# Designing a minibinder against Hfq

The target is the RNA-binding protein Hfq from Clostridium perfringens.

Target sequence: MNKSINNLQDIFLNNARKERIPVTIFLVNGVQLKGIVKGFDSFTVVLDSDGKQQLVYKHAISTVSPAKPILFNSAQVFDN

Starting binder: GPKLVLRPMTVTIKRKDGSETTFEREIEVEDDEDADERPLTIIAAVRGATEEAIEEAIRRAQRHARHQKGEIKLVILEQ

Modelled complex:
């Protein structure tokens, strides 16, 4: 089991949140949500879109696409 | 202790075929002067929009909306 890889989603979401990088969340039905990640936990992502809060369960998310690249620290991702 | 009040939540079920059903449910939330007034939309997915799946999604949404004072919407996506 690659425990470091299990955290890639959290690293991605946290960096998008910290850097205020706009994201597009593609829902499982194809609908797109655009906004800034305000927070997340194991099961949910909170998105702010023009003052509206959208709490999206992760199981409703197909893909999260950032408006610009999310930088990963390779050492952190593969460091035991 | 906290006092519970009933607030409406709009529930929209988006089915695989593109059809939608919308209804309102009263949910229990805290009567709290510090409650968030911003609109909240909660989005969940289910494999089938059975009565059980819908009620479970409503129960979970109620917990997340406990301190909500503004408009509350729940969108259930059928996979």
């Amino acid at each position: 089991m690659n425990k470091s890889i299990n955290n890639l989603q959290d690293i991605f979401l946290n960096n998008a949140r910290k850097e205020r990088i706009p994201v597009t969340i593609f829902l499982v039905n194809g609908v797109q949500l655009k906004g800034i990640v305000k927070g997340f936990d194991s099961f949910t992502v909170v998105l702010d879109s023009d003052g509206k809060q959208q709490l999206v369960y992760k199981h409703a998310i197909s893909t999260v696409s950032p408006a610009k690249p999310i930088l990963f620290n390779s050492a952190q991702v593969f460091d035991n | 202790g906290p006092k519970l009040v009933l607030r409406p939540m709009t529930v929209t079920i988006k089915r695989k075929d593109g059809s939608e059903t919308t209804f309102e449910r009263e949910i229990e939330v805290e009567d709290d002067e510090d409650a968030d007034e911003r609109p909240l939309t909660i989005i969940a997915a289910v494999r089938g929009a059975t009565e059980e799946a819908i009620e479970e999604a409503i129960r979970r949404a109620q917990r997340h909306a406990r301190h909500q004072k503004g408009e509350i919407k729940l969108v259930i996506l059928e996979q």

All structures and binding effects here are model predictions, and experiments might show something different.

## The loop before strand 3 and other binder positions

What does R38N/R60H do to the starting binder, whose loop residue Arg38 rests against target Gln53 and whose helix residue Arg60 grazes target Tyr57 and His59?

The pair is predicted to destabilize the complex greatly. Binder Asn38 hydrogen-bonds to the backbone of target Gly51, and binder Gln79 to that of target His59, but the binder's Pro39, Ala45 and His64 lose their hydrogen bonds to the target. Those losses may explain the result, though neither substitution can be singled out. The starting design remains the parent, the best design so far.

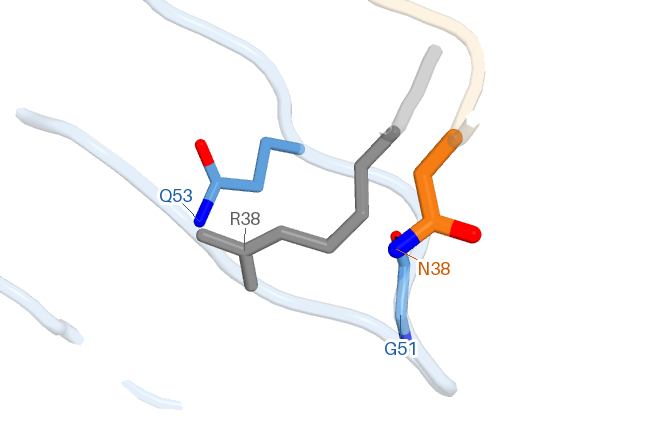
R38N beside target Gly51 and Gln53, with the old side chain gray, the new one orange and target residues blue. These views use one predicted model apiece and draw its polar contacts as dashes; the discussion ignores those that don't recur across predictions.

What about D36I, at a binder loop aspartate that only brushes target Gln53?

This variant is predicted to destabilize the complex and is dropped. Binder Ile36 finds no lasting partner. Despite new contacts with target Lys52 and Gln54, binder Ala45 no longer rests on target His59, and binder Lys73 approaches target Lys52, whose like charge may repel it.

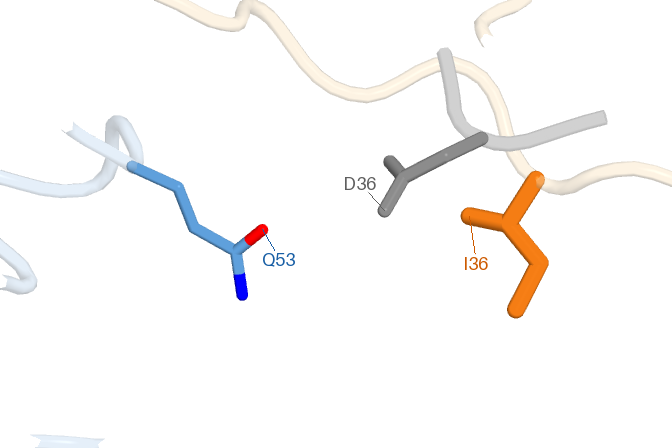
D36I with target Gln53.

How does A53S/K73R fare, given that neither binder Ala53 in the helix nor binder Lys73 in strand 4 steadily touches the target?

Predicted stability is essentially unchanged, so the parent stays. Both new side chains also lack steady target contacts, which probably explains the indifference, although binder Arg38 gains a salt bridge to target Asp48.

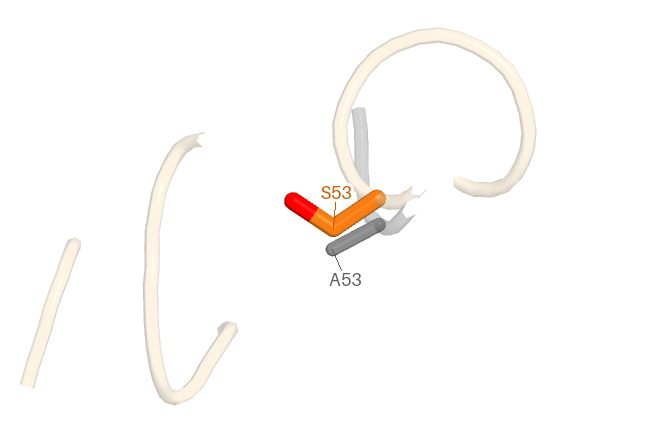
A53S, with no target residue near enough to draw.

## Strand 3 and the C-terminus

Binder Pro39 shares a backbone hydrogen bond with target Gln53, and binder Ile42, in strand 3, lies against target Leu55 and Tyr57. What follows from P39N/I42E?

The variant is predicted to destabilize the complex severely and is discarded. The binder can no longer be placed reliably. A charge against that hydrophobic patch would plausibly be costly, and losing proline may loosen the loop, but the two effects are not separated.

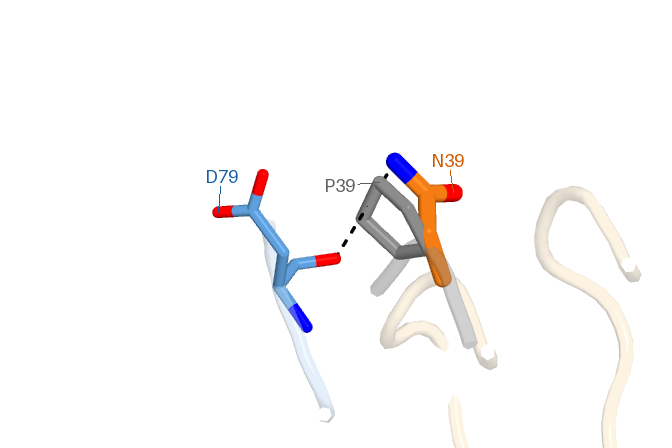
P39N with target Asp79, the old binder overlaid on the new placement.

What happens with Q79V, where the binder's terminal glutamine leans on target Val28?

Valine is predicted to destabilize the complex and is not kept. It still meets target Val28, and binder Arg38 gains contacts, while binder Ile42 loses touch with target Tyr57. That distant loss may matter, but the local contacts offer no explanation.

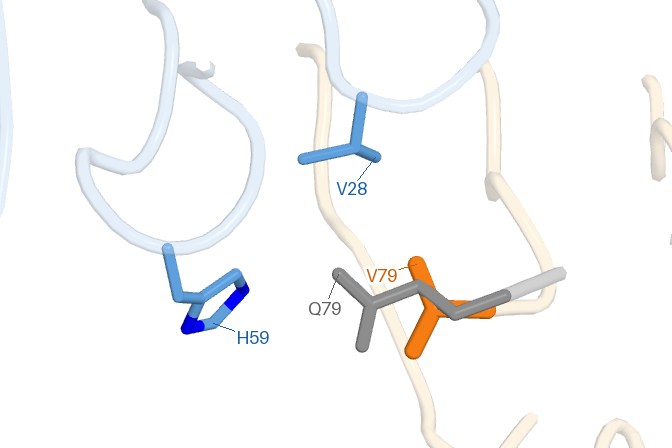
Q79V with target Val28 and His59.

In strand 3, binder Leu40 touches target Gln53 and binder Ala44 touches target Tyr57. How does L40S/A44H compare with the parent?

It is predicted to destabilize the complex greatly, so the parent stands. No trustworthy binding arrangement emerges. Histidine may be too bulky beside target Tyr57, or serine may give up useful packing.

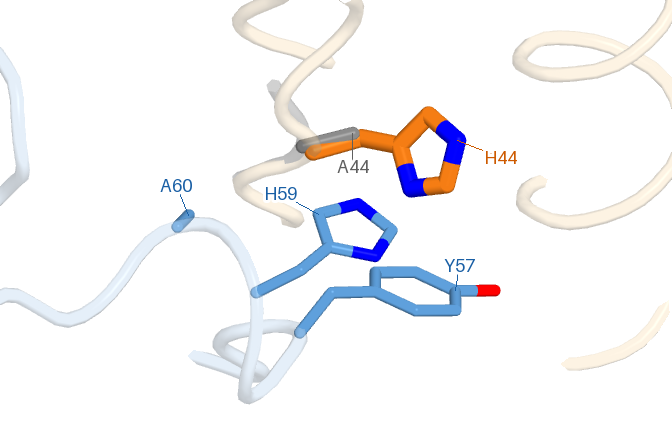
A44H with target Tyr57, His59 and Ala60.

And Q79N, again replacing the binder glutamine next to target Val28?

This substitution is predicted to stabilize the complex slightly, and the variant becomes the parent. The shorter amide keeps the same contact, while far away binder Arg38 gains a hydrogen bond to target Gln53. Nothing local clearly accounts for the gain.

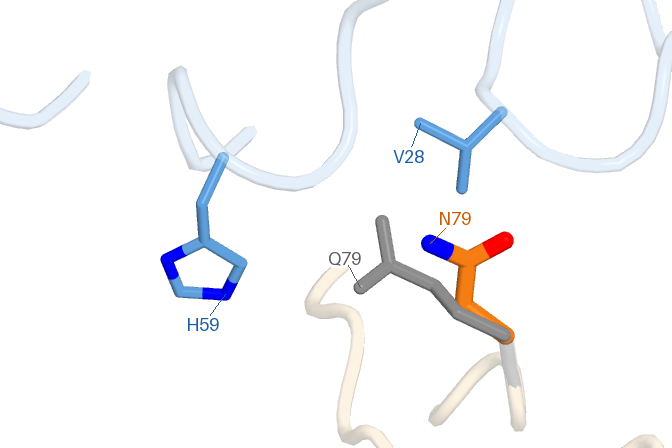
Q79N with target Val28 and His59.

## The helix, the loop and the paired strand

What does H64Y do to a binder helix position that sits against target Leu55 and Tyr57 and hydrogen-bonds to the latter?

Tyrosine is predicted to destabilize the complex, so histidine stays. The larger ring also reaches target Thr44, but the hydrogen bond disappears, suggesting that extra packing does not replace a polar interaction here.

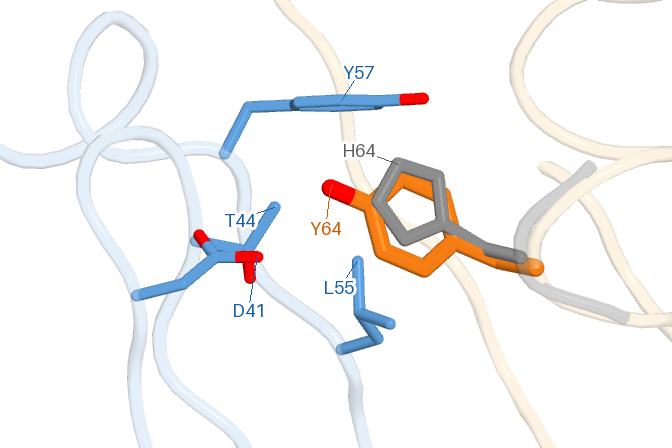
H64Y with target Asp41, Thr44, Leu55 and Tyr57.

In this parent, binder Arg38 forms a salt bridge with target Asp48 and a hydrogen bond with target Gln53, which binder loop residue Gln68 just skims. What comes of R38S/Q68H?

Together they are predicted to destabilize the complex and are set aside. Binder Ser38 only brushes target Gly51 and Gln53, and binder His68 has no persistent contact. Losing arginine's interactions without compensation may contribute, but so may the histidine.

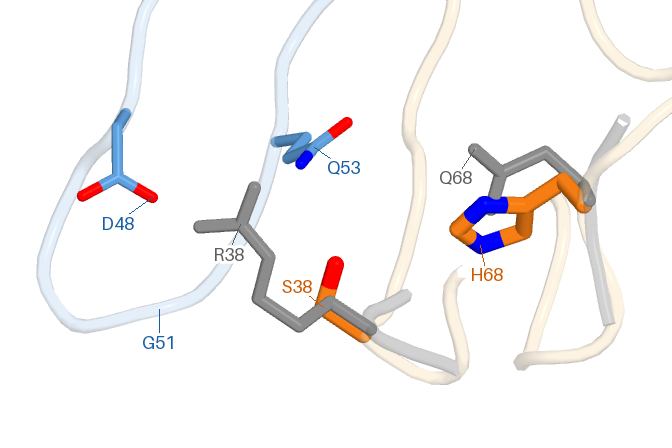
R38S/Q68H with target Asp48, Gly51 and Gln53.

What if the same arginine is replaced in R38S/I43Y, where binder Ile43 of strand 3 nestles among target Leu27, Leu33 and Val56?

The complex is predicted to be about as stable as before, and the parent is retained. Binder Tyr43 keeps those contacts and the backbone hydrogen bonds to target Leu55 and Tyr57, and also reaches target Gln54. Binder Ser38 and Arg60 form hydrogen bonds with target Gly51 and Tyr57, respectively. These gains may offset the lost salt bridge.

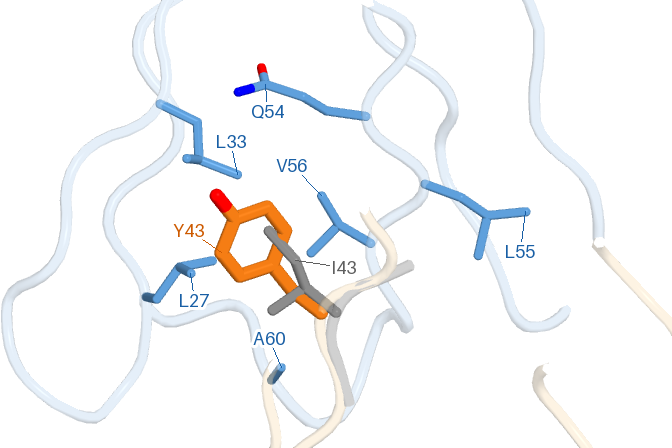
I43Y with target Leu27, Leu33, Gln54, Leu55, Val56 and Ala60.

How does R38A/I43Y fare, replacing those same two binder residues?

It is predicted to stabilize the complex slightly, and both substitutions carry forward. Binder Tyr43 again adds target Gln54, while binder Ala38 hardly meets the target. Tyrosine's wider reach may help, though it is never tested alone. The contacts do not explain alanine's small edge over serine.

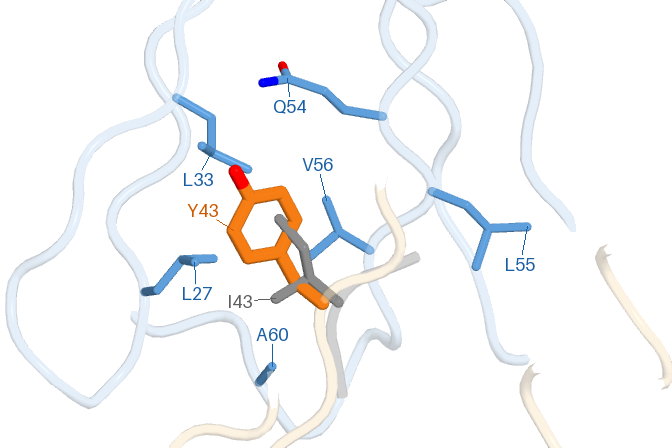
I43Y in the Ala38 binder, with target Leu27, Leu33, Gln54, Leu55, Val56 and Ala60.

Binder Ala38 grazes target Gly51 and Gln53, and binder His64 still touches target Leu55 and hydrogen-bonds to target Tyr57. What does A38S/H64R change?

The pair is predicted to stabilize the complex a little, giving a new parent. Binder Ser38 hydrogen-bonds to the backbone of target Gly51. Binder Arg64 stays against target Leu55 and trades target Tyr57 for a salt bridge to target Asp41. Since serine shows no advantage over alanine in the earlier comparison, the charge pair is the likelier contributor, though it is not isolated.

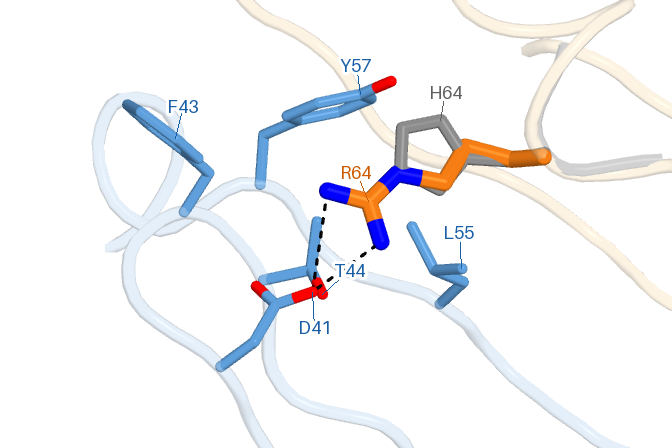
H64R with target Asp41, Phe43, Thr44, Leu55 and Tyr57.

What about A44T/R60E, where binder Ala44 rests on target Tyr57 and binder Arg60 lightly touches the same ring?

This variant is predicted to stabilize the complex and becomes the parent. Binder Thr44 keeps that contact and adds a hydrogen bond to target His59, while binder Glu60 stays peripheral. Threonine's compact shape and hydroxyl seem to suit the site, although the charge reversal could also contribute.

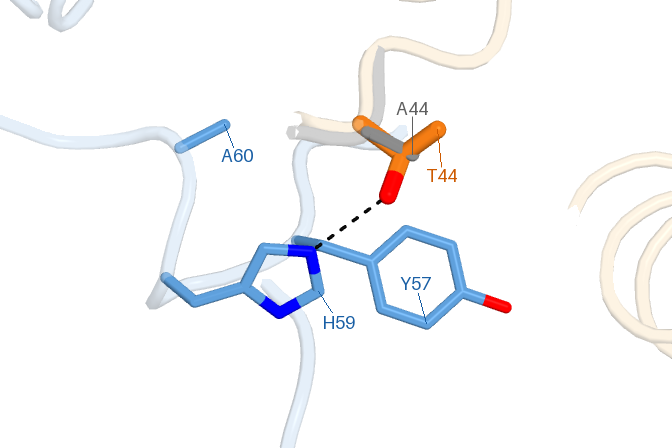
A44T with target Tyr57, His59 and Ala60.

Binder Thr41 pairs through its backbone with target Gln53 and Leu55, and binder Arg64 bridges to target Asp41. What is the effect of T41S/R64N?

The combination is predicted to destabilize the complex sharply and is dropped. The binder's placement becomes uncertain. Serine favors strands less than threonine does, and asparagine cannot form the salt bridge, so either could be responsible.

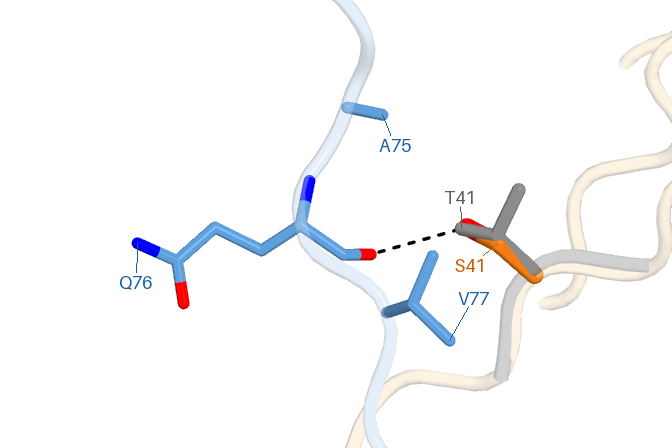
T41S with target Ala75, Gln76 and Val77, the old binder overlaid on the new placement.

How does S38L/E60W do, when the parent's Ser38 now only skims target Gly51 and Gln53, and its Glu60 brushes target Tyr57?

It is predicted to destabilize the complex greatly, leaving the parent in place. Binder Leu38 settles against target Gln53, and binder Trp60 scarcely reaches target Tyr57. Binder Pro39 loses target Lys52, while contacts appear with target Val31 and Thr44. These shifts hardly explain so large an effect; exposed hydrophobic bulk is one possibility.

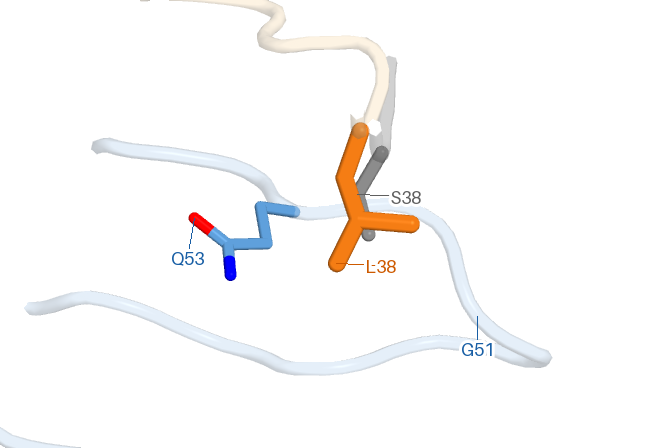
S38L with target Gly51 and Gln53.

## The whole interface

The best design carries R38S/I43Y/A44T/R60E/H64R/Q79N. Together these substitutions are predicted to stabilize the complex greatly relative to the start, with a confidently modelled interface.

Final binder: GPKLVLRPMTVTIKRKDGSETTFEREIEVEDDEDADESPLTIYTAVRGATEEAIEEAIREAQRRARHQKGEIKLVILEN

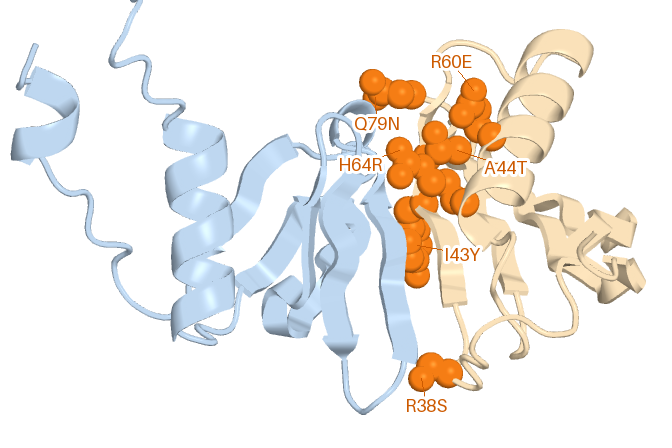
The final complex, with the target pale blue, the binder pale orange and side chains that differ from the start as orange spheres.

The predictions favor a binder whose residues 39 to 45 run alongside the target strand, pairing backbones with target Gln53, Leu55 and Tyr57. They favor keeping binder Pro39, Leu40, Thr41 and hydrophobic Ile42, although each is changed only alongside another substitution. Binder position 43 suits isoleucine or tyrosine against target Leu27, Leu33 and Val56, and position 44 suits a small residue able to hydrogen-bond to target His59.

Around that strand, the predictions favor a side chain at binder position 64 that both covers target Leu55 and makes a polar link, as arginine does with target Asp41. Binder Leu77, never varied, lies against target Leu27 and Asn29, and asparagine is slightly preferred at binder position 79. Binder position 38 can be small.

They disfavor tyrosine at binder position 64, valine at 79 and isoleucine at 36. Judging from paired substitutions only, they also argue against charge at 42, bulk at 44, serine at 40 or 41, and large hydrophobic residues at the peripheral positions 38 and 60.